The starting design was a 63-residue helical minibinder paired with a zinc-ribbon domain containing protein from Betaproteobacteria. Its placement on the target was uncertain, so no starting contacts could be assigned. Nothing was measured experimentally; all structures and effects on binding described here were predicted by computation.

Target sequence, possibly a single domain of the protein: MTISIDRSQWCRRSQRTTGHYDEDATEYEGIRCKCRLCTRSFVFTAEEQKNAYEVEKRFVWYLPKHCKECASHRESIEEPTKASRQEEGVSLNPVSC

Starting binder sequence: HMSAVERFRYYFREFYARNGSFRLFRRAKRQFLIDAEFSDEEQEAVNAAFEELEEEYAPLDAQ

The two are predicted to dock like this:
Amino acid sequence: MTISIDRSQWCRRSQRTTGHYDEDATEYEGIRCKCRLCTRSFVFTAEEQKNAYEVEKRFVWYLPKHCKECASHRESIEEPTKASRQEEGVSLNPVSC
Amino acid sequence: HMSAVERFRYYFREFYARNGSFRLFRRAKRQFLIDAEFSDEEQEAVNAAFEELEEEYAPLDAQ
């Protein structure tokens, strides 16, 4: 089963670059990342990439900083107002569109 | 002491001198960025630098 790249669904800024993929790449591939909290490696899966770049419109350079376990734990600790300005912001974070 | 952008540009120049290929750099930079653990602000500046490099060097791969 393959997870195809549909560049027309990337946000406009992402369409001006190739991100992590060559211009002729047709499929996402898992990217091994390192969690900044627990230091374990994890995979940003092809399916997760398609959702992030094509549905959530994150900038095509986006890579998760935390594995799912740590991201869930961080959410419970983190003050909503400080970290949650995203409801106020259409995010202008450089790793998003 | 080098800024995030200076480190990224230095990595690119060393990579390109050895490999002569921007296409190869696109993939190689992923591991560099993962290892560098840039802050959000640093990553924004590095993204802009990469876009400049892409505009300048990607066309040269066709030759």

At each step a mutation was made in the running best, initially the starting design, and the variant was compared with it. A mutation was carried forward only when it improved predicted binding.

The first step, R26Q, left predicted binding essentially unchanged. It replaced a positively charged arginine in the binder's second helix with a shorter, neutral side chain that could still form hydrogen bonds. Neither version settled into a reliable position on the target, so the comparison said little about what this site needed. Arg26 was retained.

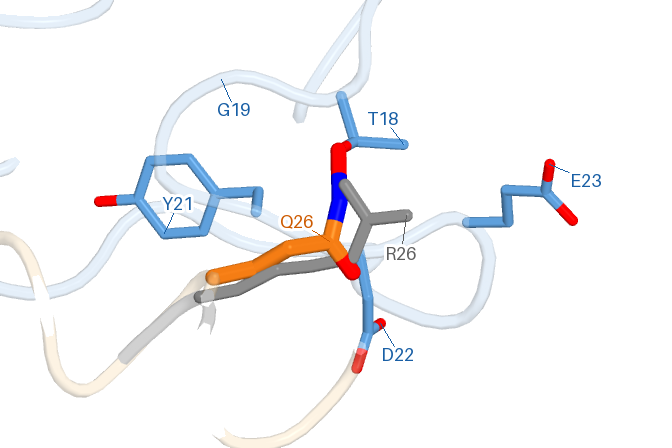
R26Q near target Thr18, Gly19, Tyr21, Asp22 and Glu23, with the old side chain in gray, the new one in orange and the target's residues in blue. The close-ups each come from a single predicted structure, whose polar contacts are dashed; the discussion ignores those that don't recur across predictions.

N47E, in the binder's third helix, also made no appreciable difference to predicted binding. The mutation exchanged a small neutral amide for a longer, negatively charged side chain. The binder's placement remained unresolved, leaving no dependable contacts to interpret, and the starting design stayed the running best.

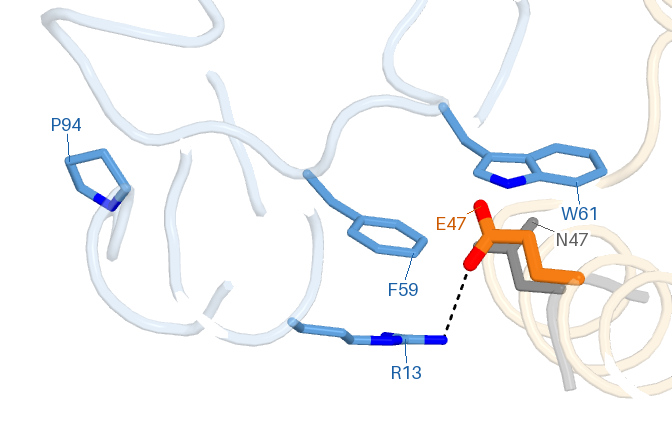
N47E with target Arg13, Phe59, Trp61 and Pro94.

With E51I, one turn further along the same helix, the design was predicted to bind about as well as before. This variant could be placed on the target, and its Ile51 rested against target Phe59. A branched hydrocarbon side chain is a reasonable partner for an aromatic ring, but the contact came with no overall advantage, and the mutation was set aside.

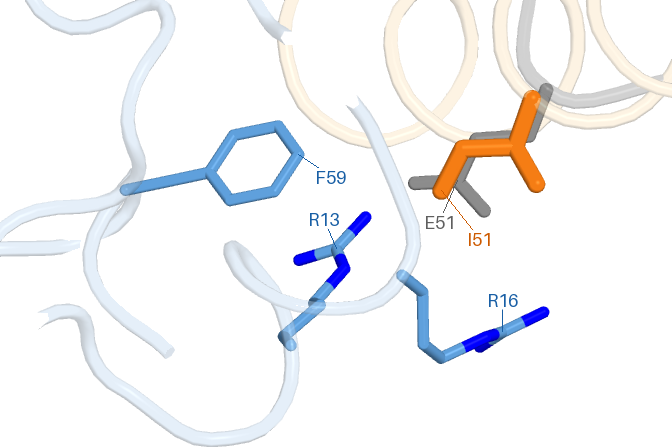
E51I with target Arg13, Arg16 and Phe59.

The next step, N47H, gave a better predicted binder. Whereas the Asn47 design had lacked a defined position, binder His47 lay against Phe59 and Trp61 in a target loop. The flat imidazole ring of histidine can pack against aromatic side chains while still offering nitrogen atoms for hydrogen bonding. That ring may have provided a foothold that neither asparagine nor glutamate could. The N47H design became the running best.

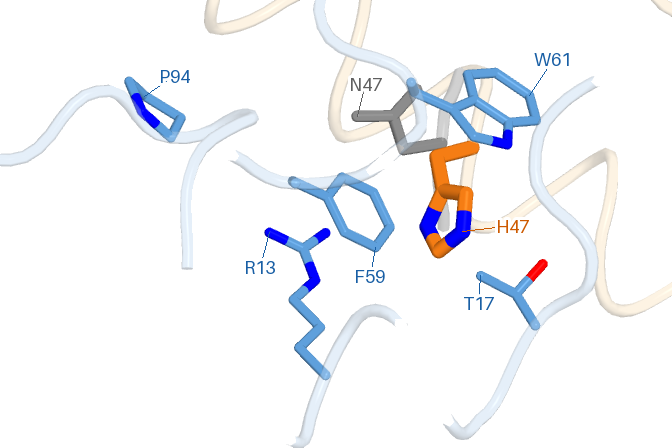
N47H with target Arg13, Thr17, Phe59, Trp61 and Pro94.

R26K had little effect on predicted binding. In the running best, binder Arg26 formed a hydrogen bond to target Thr18 and a salt bridge with Asp22. Lys26 kept the hydrogen bond and paired with the neighboring Glu23 instead, suggesting that this acidic loop could accommodate either positive side chain. Elsewhere, binder Asp40 and Glu44 lost their packing against target Asn93 and Pro94, respectively, at no evident net cost. The mutation was not adopted.

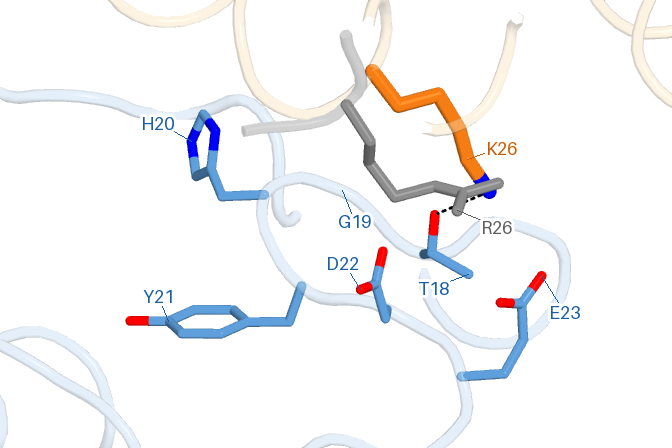
R26K beside the target segment from Thr18 to Glu23.

After E54R, a charge reversal in the third helix, the design was predicted to bind more tightly. Binder Glu54 had only grazed target Thr18, whereas the longer Arg54 formed a hydrogen bond to the backbone of target Arg16. Arginine can donate such a bond to a backbone carbonyl, which glutamate normally cannot, and a positive charge may also have suited the nearby acidic loop. In addition, binder Arg26 gained packing against target Asp22 and binder Glu51 gained a hydrogen bond to target Thr17, while binder Asp40 lost its contact with target Asn93. The benefit may therefore have been spread over several residues. N47H/E54R became the running best.

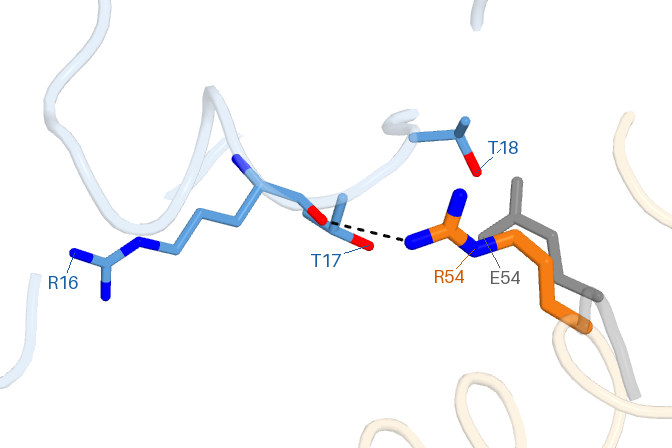
E54R with target Arg16, Thr17 and Thr18.

Predicted binding was much weaker with L33F. Leu33, in the binder's second helix, had packed against target Trp61, and with phenylalanine in its place the binder could no longer be positioned with confidence. Both residues are hydrophobic, so shape was the more likely problem: a larger, rigid ring may not have fitted the space that leucine occupied beside the tryptophan. Leu33 was kept.

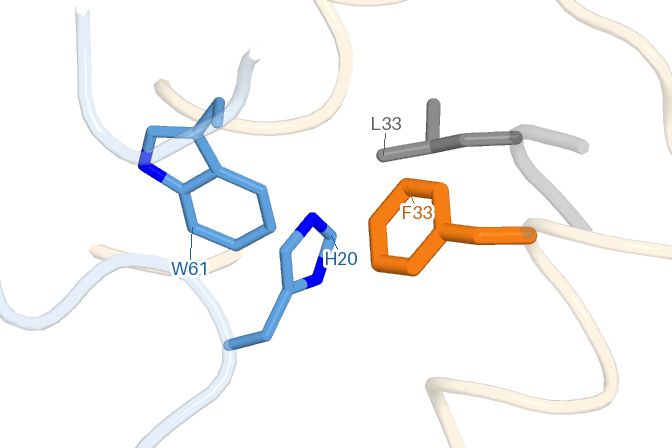
L33F with target His20 and Trp61.

F50M likewise produced a far poorer predicted binder. Phe50 had contacted the same target Trp61 from the binder's third helix, and the methionine variant had no well-defined binding mode. Methionine is nonpolar but flexible, and it lacks the broad face of an aromatic ring. Together with the preceding step, this suggested that the packing around Trp61 depended on particular shapes as well as on hydrophobicity. The mutation was discarded.

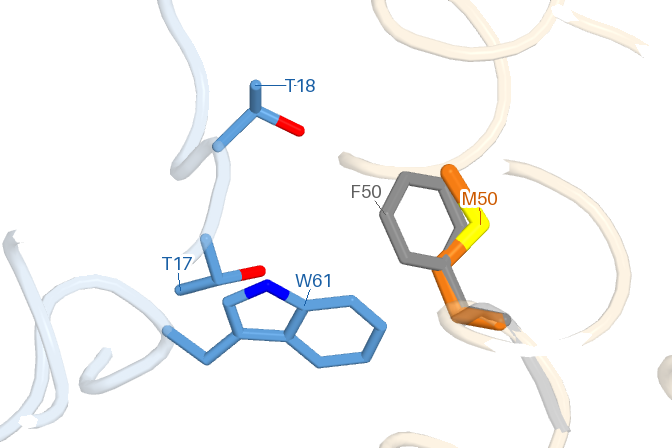
F50M, with the variant laid onto the earlier design's pose, alongside target Thr17, Thr18 and Trp61.

The E44D variant was predicted to bind more weakly. Glu44, in the binder's third helix, had formed a salt bridge with Arg13 in a target helix. Aspartate carried the same charge on a side chain one methylene shorter and made only marginal contact with that arginine, pointing to insufficient reach. Contacts also shifted along the binder's second helix: Arg26 gained packing on target His20 but lost it on Asp22, Arg27 lost its salt bridge with Asp22, and Lys29 lost its hydrogen bond to the backbone of target Gly19. Glu44 stayed in place.

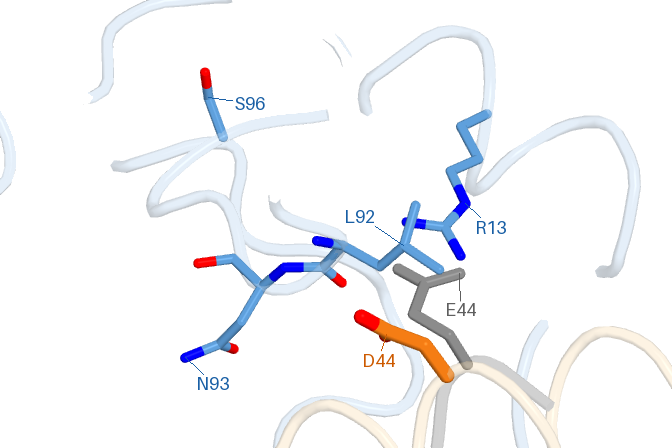
E44D with target Arg13, Leu92, Asn93 and Ser96.

Q31L sharply weakened predicted binding. Gln31, in the binder's second helix, had only brushed Arg32 on a target strand, yet the leucine variant had no dependable placement. So slight a contact did not explain so large an effect. A nonpolar side chain may have been unsuitable at the edge of the interface, or may have changed how the binder's helices packed together. The running best was unchanged.

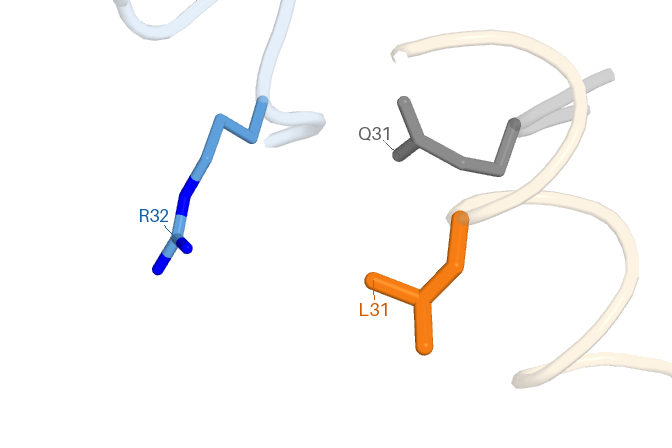
Q31L with target Arg32.

With H47F, the design was a much poorer predicted binder. Phe47 still packed against target Phe59 and Trp61, as His47 had, and binder Arg30 gained a salt bridge with target Glu29. However, the salt bridge from binder Arg27 to target Asp22 disappeared, as did the hydrogen bonds from binder Lys29 and Arg54 to the backbones of target Gly19 and Arg16. An aromatic ring alone was evidently not enough at position 47. The smaller size or the polarity of histidine may have let the binder sit in a way that preserved those other contacts, and His47 was retained.

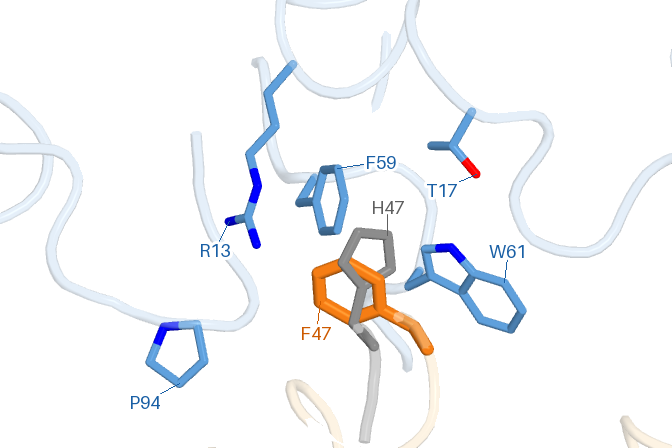
H47F with target Arg13, Thr17, Phe59, Trp61 and Pro94.

Q31W, another mutation of binder Gln31, was predicted to bind far more weakly than the running best. The light contact with target Arg32 gave way to an uncertain placement of the whole binder. Tryptophan can stack against arginine, but no such benefit was apparent. Leucine and tryptophan differ greatly in shape, so their shared outcome hinted at a preference for a polar residue here, although the contacts did not show why. Gln31 was again kept.

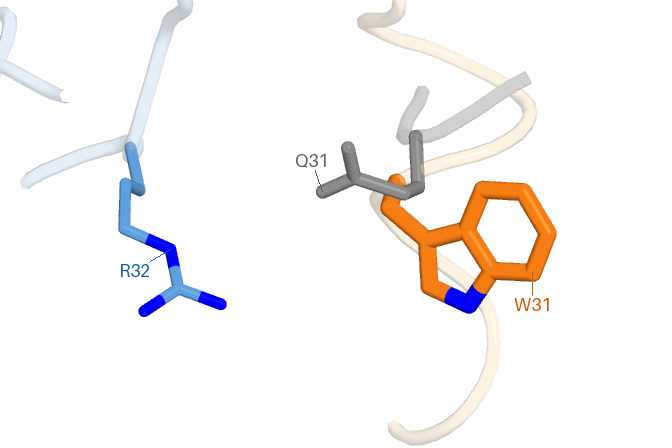
Q31W with target Arg32.

For I34V, predicted binding was about the same. Ile34, in the binder's second helix, had packed against target Cys33 and Leu63. Valine, shorter by one carbon, kept the contact with Cys33 but no longer reached Leu63. Either branched nonpolar residue thus appeared adequate for this patch, and without an improvement the mutation was not carried forward.

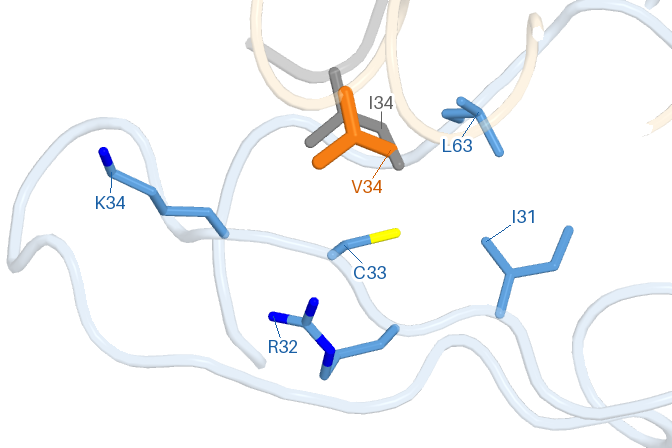
I34V with target Ile31, Arg32, Cys33, Lys34 and Leu63.

The charge reversal R23D led to much weaker predicted binding. Arg23, early in the binder's second helix, had made only a glancing contact with target Asp22, and the aspartate variant could not be placed reliably. Because charges act at a distance, close packing need not have been involved: a carboxylate facing target Asp22, Glu23 and Asp24 would plausibly have been repelled where arginine was attracted. Arg23 remained.

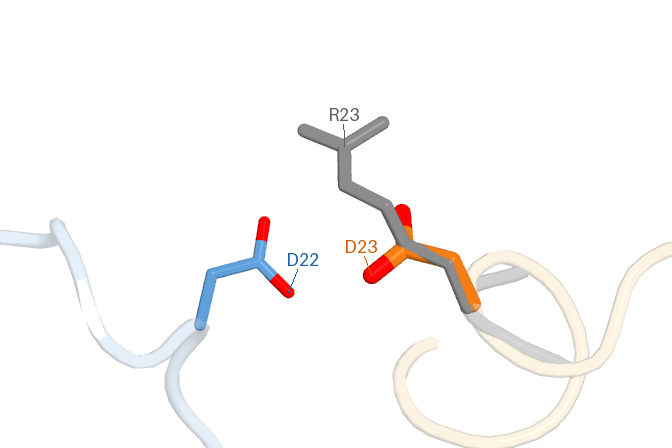
R23D, with the variant laid onto the earlier design's pose, beside target Asp22.

R27F, one helical turn away, made the design a far poorer predicted binder. The salt bridge between binder Arg27 and target Asp22 was replaced by a faint contact between Phe27 and target His20. Binder Arg26 gained packing on His20, but binder Lys29 lost its hydrogen bond to the target Gly19 backbone, binder Leu33 came away from target Trp61, and binder Glu37 lost its backbone hydrogen bond to target Arg36. These losses suggested that the charge pair had helped to hold the whole second helix in position. The mutation was rejected.

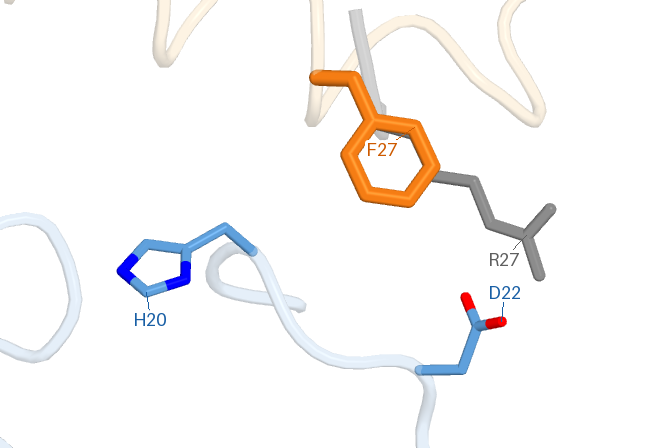
R27F with target His20 and Asp22.

With R30P, the design was predicted to bind much more tightly. Arg30, in the binder's second helix, had packed against target His20 and Ile31, whereas Pro30 contacted only His20. The contacts alone therefore did not account for the gain. Proline lacks a backbone amide hydrogen and usually disrupts a helix, but here its compact ring may have relieved crowding, or a slight bend may have seated neighboring residues better. The mutation was adopted.

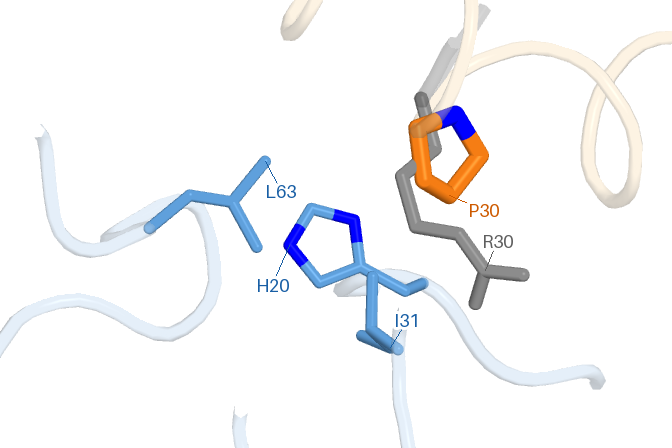
R30P with target His20, Ile31 and Leu63.

The best design overall was R30P/N47H/E54R. It was a far better predicted binder than the starting design and had a confidently modelled interface.

Final binder sequence: HMSAVERFRYYFREFYARNGSFRLFRRAKPQFLIDAEFSDEEQEAVHAAFEELREEYAPLDAQ

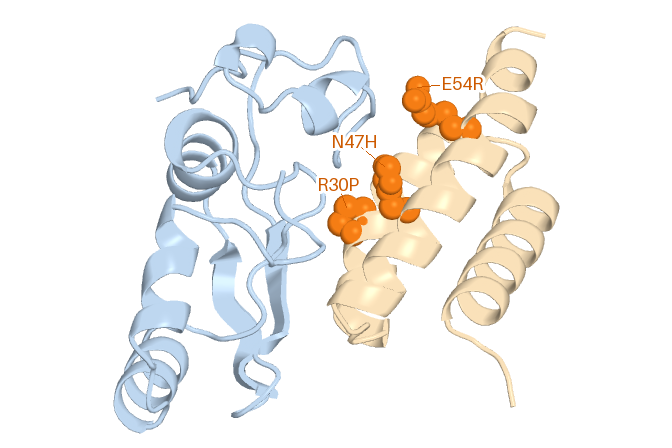
The final complex, with the target in pale blue, the binder in pale orange and the side chains that differ from the start as orange spheres.

Overall, the predictions favored a binder that surrounded target Trp61 with closely fitted side chains from its second and third helices. In the final model, binder Lys29, Leu33, Gln43, Val46, His47 and Phe50 all packed against this tryptophan. Leucine was preferred at position 33 and an aromatic ring at 50. Position 47 favored the small, polar ring of histidine, which also contacted target Phe59 and, in the final model, hydrogen bonded to target Thr17. Position 34 accepted isoleucine or valine against target Cys33, and position 30 favored compact proline over arginine against target His20.

Around this center, the predictions favored complementary charges with enough reach. Binder Arg23, Arg26 and Arg27 formed salt bridges with the target's acidic Asp22–Asp24 loop, with lysine tolerated at 26. In the final model, binder Arg54 also paired with target Glu23 and packed on Thr18. Acidic residues suited the target's basic side chains, with binder Glu44 reaching Arg13 and binder Asp40 meeting Lys65. The changes to avoid, according to the predictions, were a negative charge at 23, an uncharged aromatic at 27, a shortened acid at 44, hydrophobic replacements for Gln31, and seemingly conservative swaps around target Trp61, namely phenylalanine at 33 or 47 and methionine at 50.